The target is a DUF2147 domain-containing protein from Roseobacteraceae.

Target sequence: MIRIVATLALSLATTAVPAAAQDLLGGYFAFIGTADMHNSKGVRLTNFCGILQQDRANVHKFRIRQEYDEGDPWFTTLAARQKIAADCRIGAGSEYIRNAVLRGEERYVRVQVYGWGGVPEFVVVHEGAG

Starting binder: SLLEEARKKNKKAQEDFAKAFEKYVKSGQKDEKDGKDAKNALKAWVAVIAAGGKKLAEDTRKFIKEIKKKFGDKAFADFMAEFNKEMRKAQ

A model of the two together, with the target as the first chain:
Amino acid sequence: MIRIVATLALSLATTAVPAAAQDLLGGYFAFIGTADMHNSKGVRLTNFCGILQQDRANVHKFRIRQEYDEGDPWFTTLAARQKIAADCRIGAGSEYIRNAVLRGEERYVRVQVYGWGGVPEFVVVHEGAG
Amino acid sequence: SLLEEARKKNKKAQEDFAKAFEKYVKSGQKDEKDGKDAKNALKAWVAVIAAGGKKLAEDTRKFIKEIKKKFGDKAFADFMAEFNKEMRKAQ
């Protein structure tokens, strides 16, 4: 009975600590261009994180690099790329990029990749030209 | 204003880089001195971008498009590789 209380306290602390203790794994520069704004069936994407995932699919699966997008080591598989759509964030002062991309404006971005042990969990998008 | 001065400094650095890079490209991208001059001008321009931050992003993006238009695919690819390298160092 006494260990049940200690276990619950550790579970709460563990939940808070993992959320705060993510590592910066690295980053890449990307050009978010027109090819990223439609899926492989030509349907227009209306979700920014989905567009960001499409950019990595275009680089890794379809071998389409726009304005000389960089490669990356984290998003070579579909399962890894799906984490972009699940949790992509926009850095402070870069929020204008979301609406610009959704309006169809092409943007150069810096994407920082966060996770544990080399495994990506989420990304943060920043203005790439400044 | 401080913004106007930052934009003016950025434009000057862009012009200095464009001149040095054009000379290097005209040499067939083979002249060692011209290559060094272009790289030094690139480093100086990236330092201006880093100091000015996001306020210079629009001007920087516009200039990158001008480089693509002016120099063609190979020279632009070489420029972007070096630009991305220098931008990573400035983070």
């Amino acid at each position: 009975m006494i260990r049940i209380v200690a276990t619950l306290a550790l579970s709460l602390a563990t939940t808070a600590v993992p959320a705060a203790a993510q590592d910066l794994l690295g980053g890449y520069f990307a050009f978010i261009g027109t090819a990223d704004m439609h899926n492989s069936k030509g349907v227009r994407l209306t979700n920014f994180c989905g567009i960001l995932q499409q950019d990595r699919a275009n680089v890794h699966k379809f071998r389409i690099r726009q304005e000389y997008d960089e490669g990356d080591p984290w998003f070579t598989t579909l399962a890894a790329r799906q984490k972009i759509a699940a949790d992509c964030r926009i850095g402070a002062g870069s929020e204008y990029i979301r609406n610009a991309v959704l309006r169809g404006e092409e943007r150069y971005v810096r994407v920082q990749v966060y996770g544990w042990g080399g495994v990506p969990e989420f990304v943060v998008v920043h203005e790439g030209a400044g | 204003s401080l913004l106007e001065e930052a934009r003016k400094k950025n434009k000057k650095a862009q012009e200095d880089f464009a001149k040095a890079f054009e000379k290097y490209v005209k040499s067939g991208q083979k002249d060692e001195k011209d290559g060094k001059d272009a790289k030094n001008a690139l480093k100086a321009w990236v330092a201006v971008i880093a100091a000015g931050g996001k306020k210079l992003a629009e001007d920087t993006r516009k200039f990158i498009k001008e480089i693509k238009k002016k120099f063609g695919d190979k020279a632009f690819a070489d420029f972007m590789a070096e630009f991305n390298k220098e931008m990573r160092k400035a983070q």

Binding was never measured; every structure and outcome here is a computed prediction.

Q: Could you say whether M87→L in the binder favours binding?

A: No, it is predicted to be unfavourable. M87, in helix 4, rests against target F29. The leucine variant cannot be placed reliably, so the cause is uncertain.

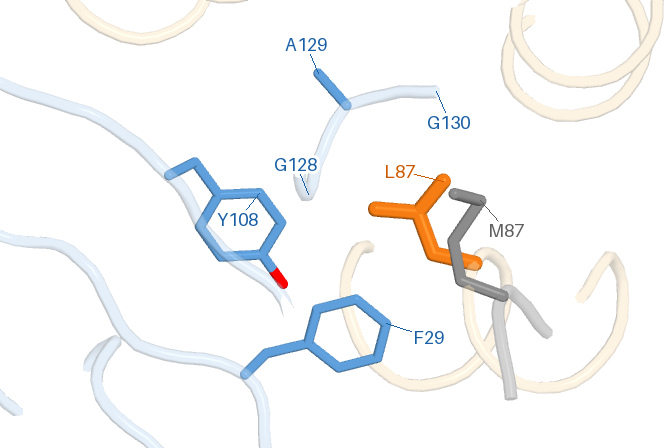
M87→L near target F29 and Y108, with the old side chain gray, the new one orange and target residues blue. The close-ups each come from a single predicted structure, whose polar contacts are dashed; some don't hold up in repeat predictions, and the text doesn't count them.

Q: Tell me if N84→I compromises binding.

A: Yes, predicted binding suffers. N84, in helix 4, touches target F29 and E70 and hydrogen-bonds to Y108. Isoleucine's side chain cannot make that bond, a plausible cause, though no dependable pose emerges.

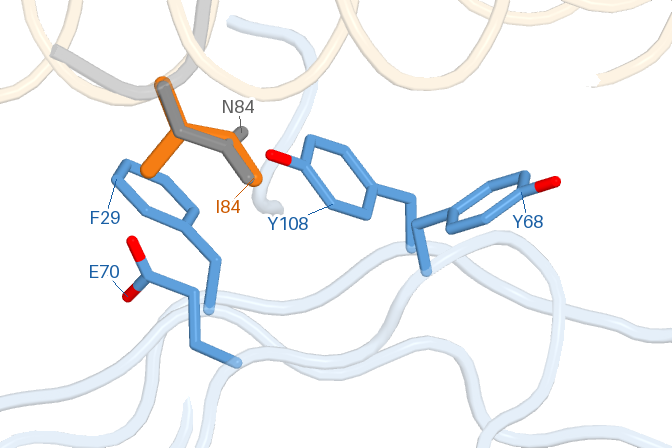
N84→I, overlaid on the earlier pose, near target F29, E70 and Y108.

Q: Could K65→R, F76→I and R88→L together tighten the binder's hold?

A: No, the modelled hold is far looser. K65 and R88 form salt bridges with target E106 and E70, respectively, and F76 lies against target Y68. Leucine cannot keep the E70 bridge, but the pose is uncertain and no substitution can be singled out.

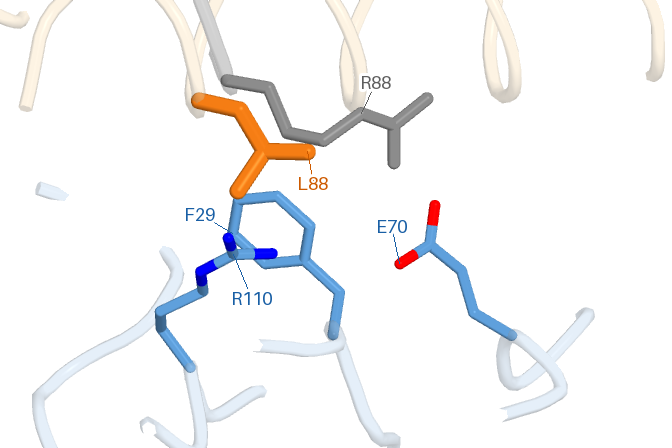
R88→L, overlaid on the earlier pose, near target F29, E70 and R110.

Q: Does the I64→F variant retain less affinity than the working design?

A: No, it is predicted to have more, and becomes the working design. I64, in helix 3, has no lasting target contact, whereas phenylalanine reaches target F31 and Y108. Covering this aromatic patch seems to outweigh losing binder K68's salt bridge to target E67.

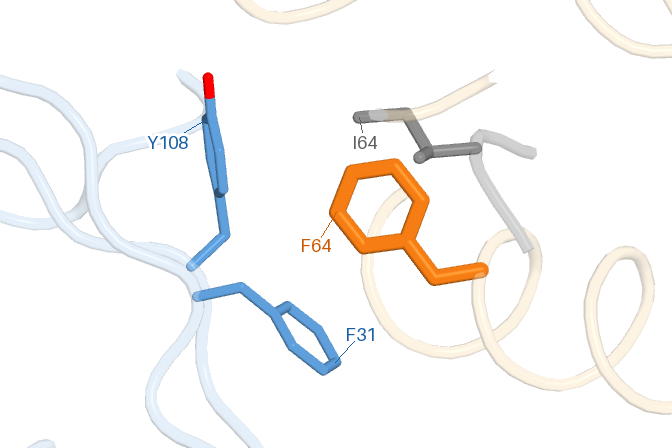
I64→F beside target F31 and Y108.

Q: Is combining E58→I, F64→Y and A77→D favourable?

A: No, the prediction is strongly unfavourable, with no trustworthy pose. The variant removes E58's salt bridge to target R107, adds a hydroxyl by target F31 and Y108, and replaces the alanine beside target E67 and Y68 with an acid. Any of these could be costly.

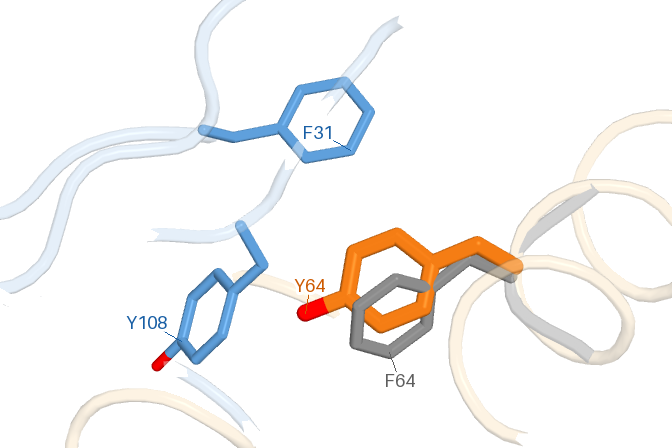
F64→Y, overlaid on the earlier pose, beside target F31 and Y108.

Q: Do F64→L, F83→Y and M87→Q compromise binding?

A: Yes, severely in the model. All three original side chains touch target Y108, with F64 also meeting F31 and M87 meeting F29. A shorter or more polar surface may suit these rings poorly, but the variant's placement is unreliable and the effects are inseparable.

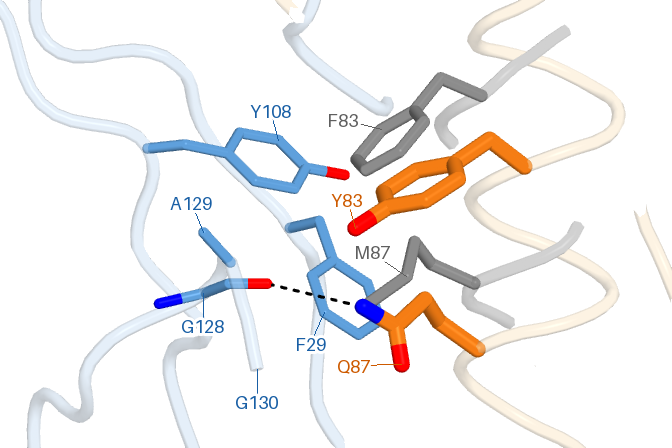
M87→Q and F83→Y near target F29, Y108 and G128.

Q: Could N84→L give a tighter hold?

A: No, a looser one is predicted. Leucine touches target F29 and E70 but gives up asparagine's hydrogen bonds to Y108 and the Y68 backbone. As with isoleucine, nonpolar contact seems a poor exchange for polar bonding.

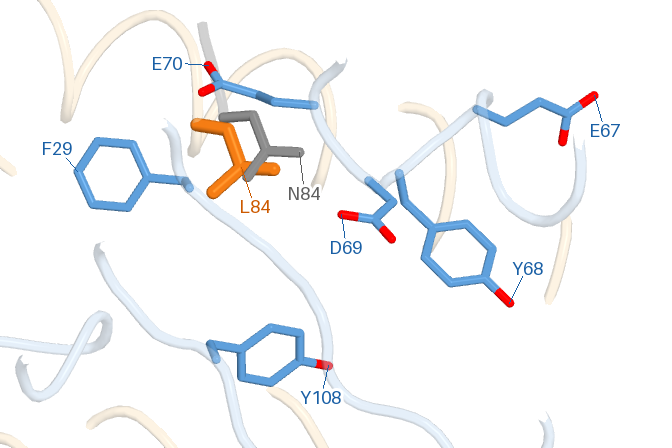
N84→L among target F29, Y68, E70 and Y108.

Q: Does the A57→Y variant retain less affinity?

A: Yes, far less is expected. A57, in helix 3, sits against target E127, where a large ring may not fit. Without a credible pose, crowding remains a guess.

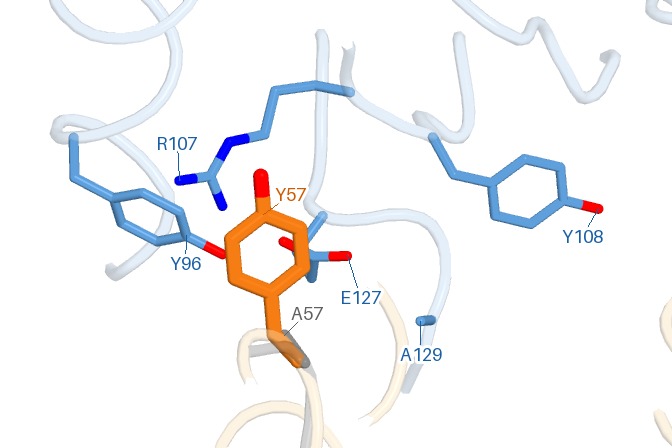
A57→Y, overlaid on the earlier pose, near target Y96, E127 and A129.

Q: Would you call R61→N a favourable change?

A: Yes, it is predicted to help, and joins the working design. R61, in helix 3, puts a positive charge near target R107. Asparagine still touches R107 and adds hydrogen bonds to target E127 and the Y108 backbone, apparently trading repulsion for polar pairing.

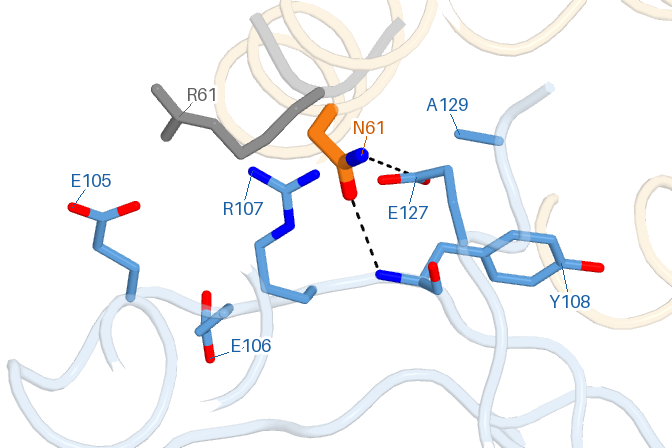
R61→N among target R107, Y108 and E127.

Q: Tell me if K68→N, F76→Y and F83→L compromise binding.

A: Yes, computed binding falls sharply. Binder K68 forms a salt bridge with target E106, F76 covers target F31 and Y68, and F83 meets target Y108. Losing the charge or altering either ring could matter; the unresolved pose cannot say which.

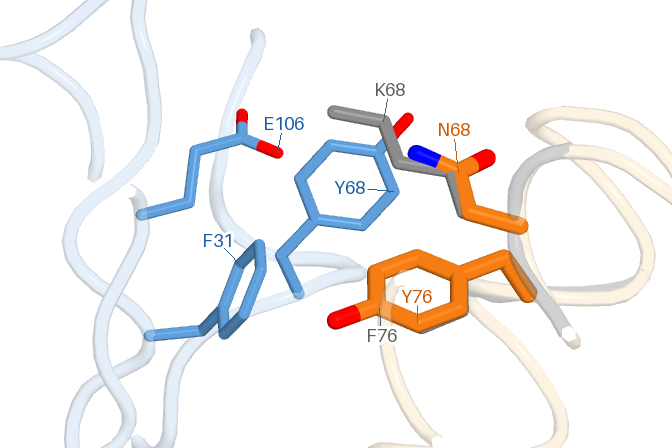
F76→Y and K68→N, overlaid on the earlier pose, near target F31, Y68 and E106.

Q: Could K55→I strengthen the grip?

A: No, the predicted grip stays similar, and K55 is kept. Neither side chain at this helix 3 position makes sustained contact with the target, which probably explains the indifference.

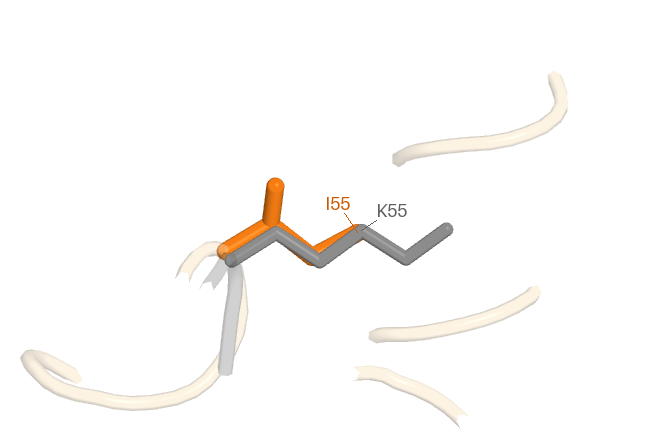
K55→I, with no target residue close enough to draw.

Q: Does E58→V leave less affinity than the working design has?

A: Yes, much less in the prediction. E58, in helix 3, pairs with target R107, while valine finds no stable partner. Binder N61 also loses touch with R107, suggesting that the acid helps hold this region together.

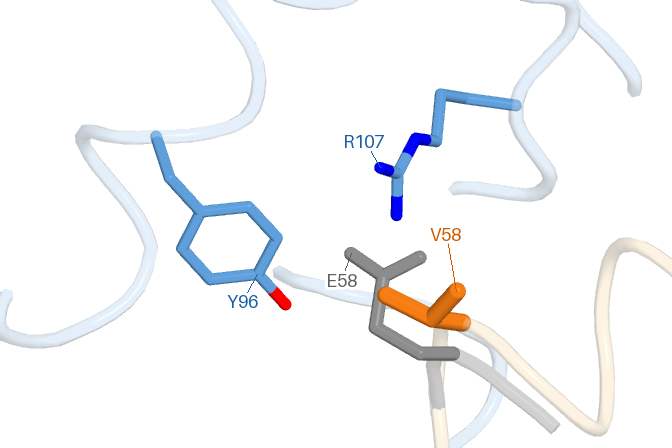
E58→V near target Y96 and R107.

Q: Is N61→H favourable for binding?

A: No, it is modelled as unfavourable. Histidine keeps the contact with target R107 and the hydrogen bond to the Y108 backbone, but loses the bond to E127. Binder F64 also leaves target F31, so the bulkier ring may fit less neatly.

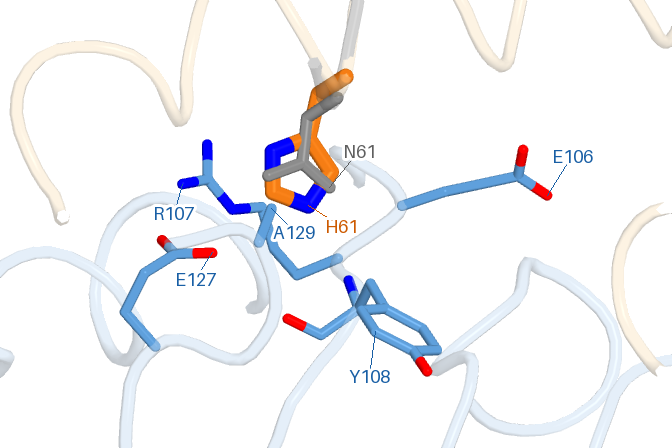
N61→H among target R107, Y108 and E127.

Q: Does N61→D compromise binding?

A: Yes, a large loss is predicted. Aspartate matches asparagine's size but lacks its hydrogen-bond donor and brings negative charge toward target E127. That explanation is tentative, since the model finds no convincing placement.

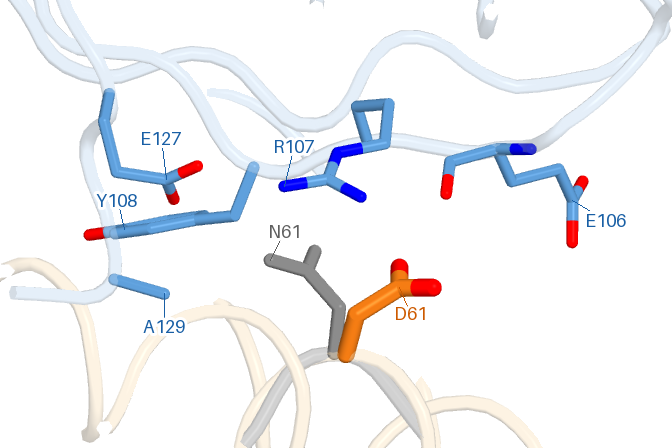
N61→D, overlaid on the earlier pose, near target R107, Y108 and E127.

Q: Could M80→L give the binder a tighter hold?

A: Yes, the computed hold is tighter, and L80 is carried forward. Both side chains at this helix 4 position touch target F31, Y68 and Y108. Binder N84 and R88 now reach target F29, so leucine may seat the helix better.

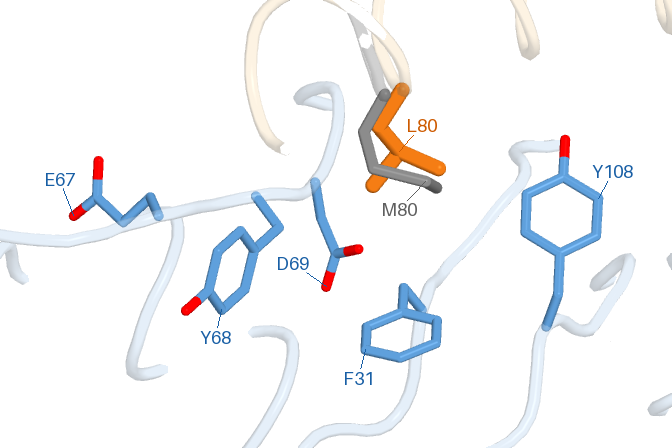
M80→L among target F31, Y68 and Y108.

Q: Does the F83→Y variant retain less affinity?

A: Yes, far less is predicted. Tyrosine stays against target Y108 and adds a hydrogen bond to the G128 backbone, but binder K54, N61 and F64 lose touch with target E127, R107 and F31, respectively. Accommodating the hydroxyl on helix 4 may displace helix 3.

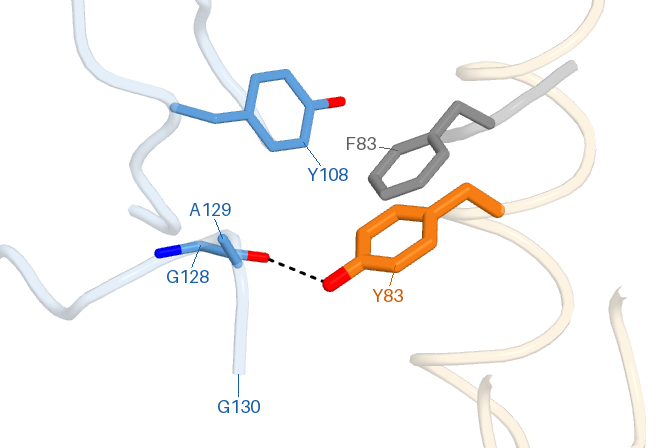
F83→Y near target Y108 and G128.

Q: Are F64→M, F76→M and A77→S favourable together?

A: Yes, the model favours them, and all enter the working design. M64 keeps target F31 and Y108, M76 keeps target F31 and Y68, and S77 stays against Y68. Binder K65 and Q91 gain contact with target E106 and R110, respectively. Flexible methionines may settle well around the rings, but no single substitution can take the credit.

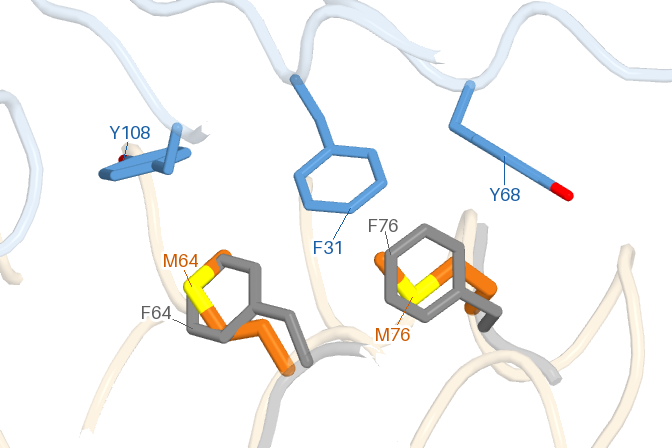
F64→M and F76→M beside target F31, Y68 and Y108.

Q: Tell me whether N84→W compromises binding.

A: Yes, predicted binding drops steeply. Tryptophan touches target F29, E70, Y108 and G128 and hydrogen-bonds to the Y68 backbone, yet loses the bond to Y108. Binder K54 and N61 also lose hydrogen bonds to target S94 and the Y108 backbone, respectively, perhaps because its bulk shifts the interface.

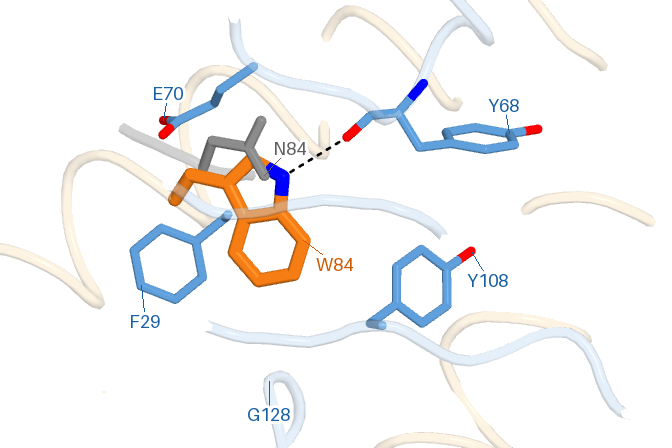
N84→W among target F29, Y68, E70, Y108 and G128.

Q: Could N84→I tighten the hold of the present working design?

A: No, the predicted hold is much looser. Isoleucine touches target F29, E70 and Y108 without the hydrogen bond to Y108, and binder M64 and M76 both leave target F31. Every replacement tried here forfeits that bond, suggesting that it anchors helix 4.

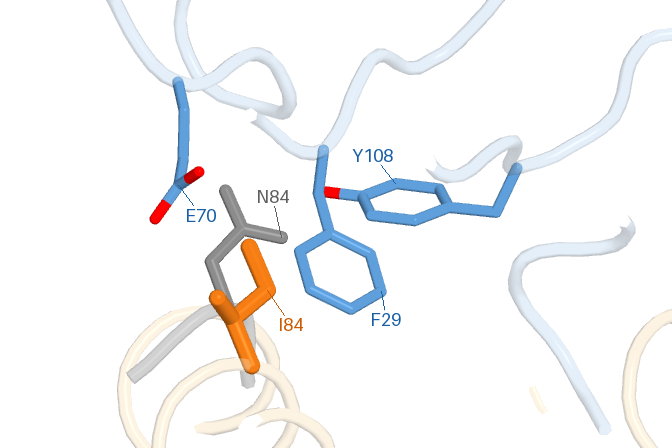
N84→I among target F29, E70 and Y108.

The best design overall carries R61→N, I64→M, F76→M, A77→S and M80→L. It is predicted to bind far better than the start, with a confidently modelled interface.

Final binder: SLLEEARKKNKKAQEDFAKAFEKYVKSGQKDEKDGKDAKNALKAWVAVIAAGGKKLAEDTNKFMKEIKKKFGDKAMSDFLAEFNKEMRKAQ

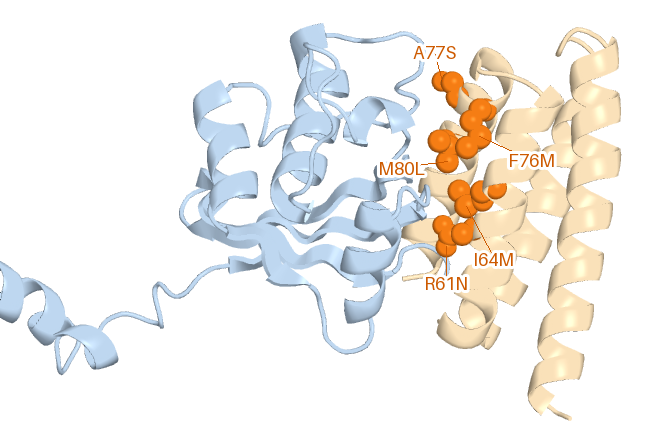
The final complex, with the target pale blue, the binder pale orange and side chains that differ from the start as orange spheres.

The predictions favour nonpolar coverage of the target's aromatic F29, F31, Y68 and Y108 by binder helices 3 and 4. Methionine at 64, 76 and 87, leucine at 80 and phenylalanine at 83 supply it, with a small serine at 77 alongside.

They also favour neutral amides at binder positions 61 and 84, where asparagines hydrogen-bond to target E127 and Y108. Nearby, complementary charges pair binder K68 with target E106, D73 with target R65, and R88 with target E70, though none was tested alone. An acid at 58 is preferred to valine, even though its bridge to target R107 is not evident in the final model.

The changes to avoid, on these predictions, are a bulky ring at 57, a charge or histidine at 61, tyrosine at 83, hydrophobic replacements at 84 and leucine at 87. An added contact appears to be worth little when it disturbs the rest of the interface.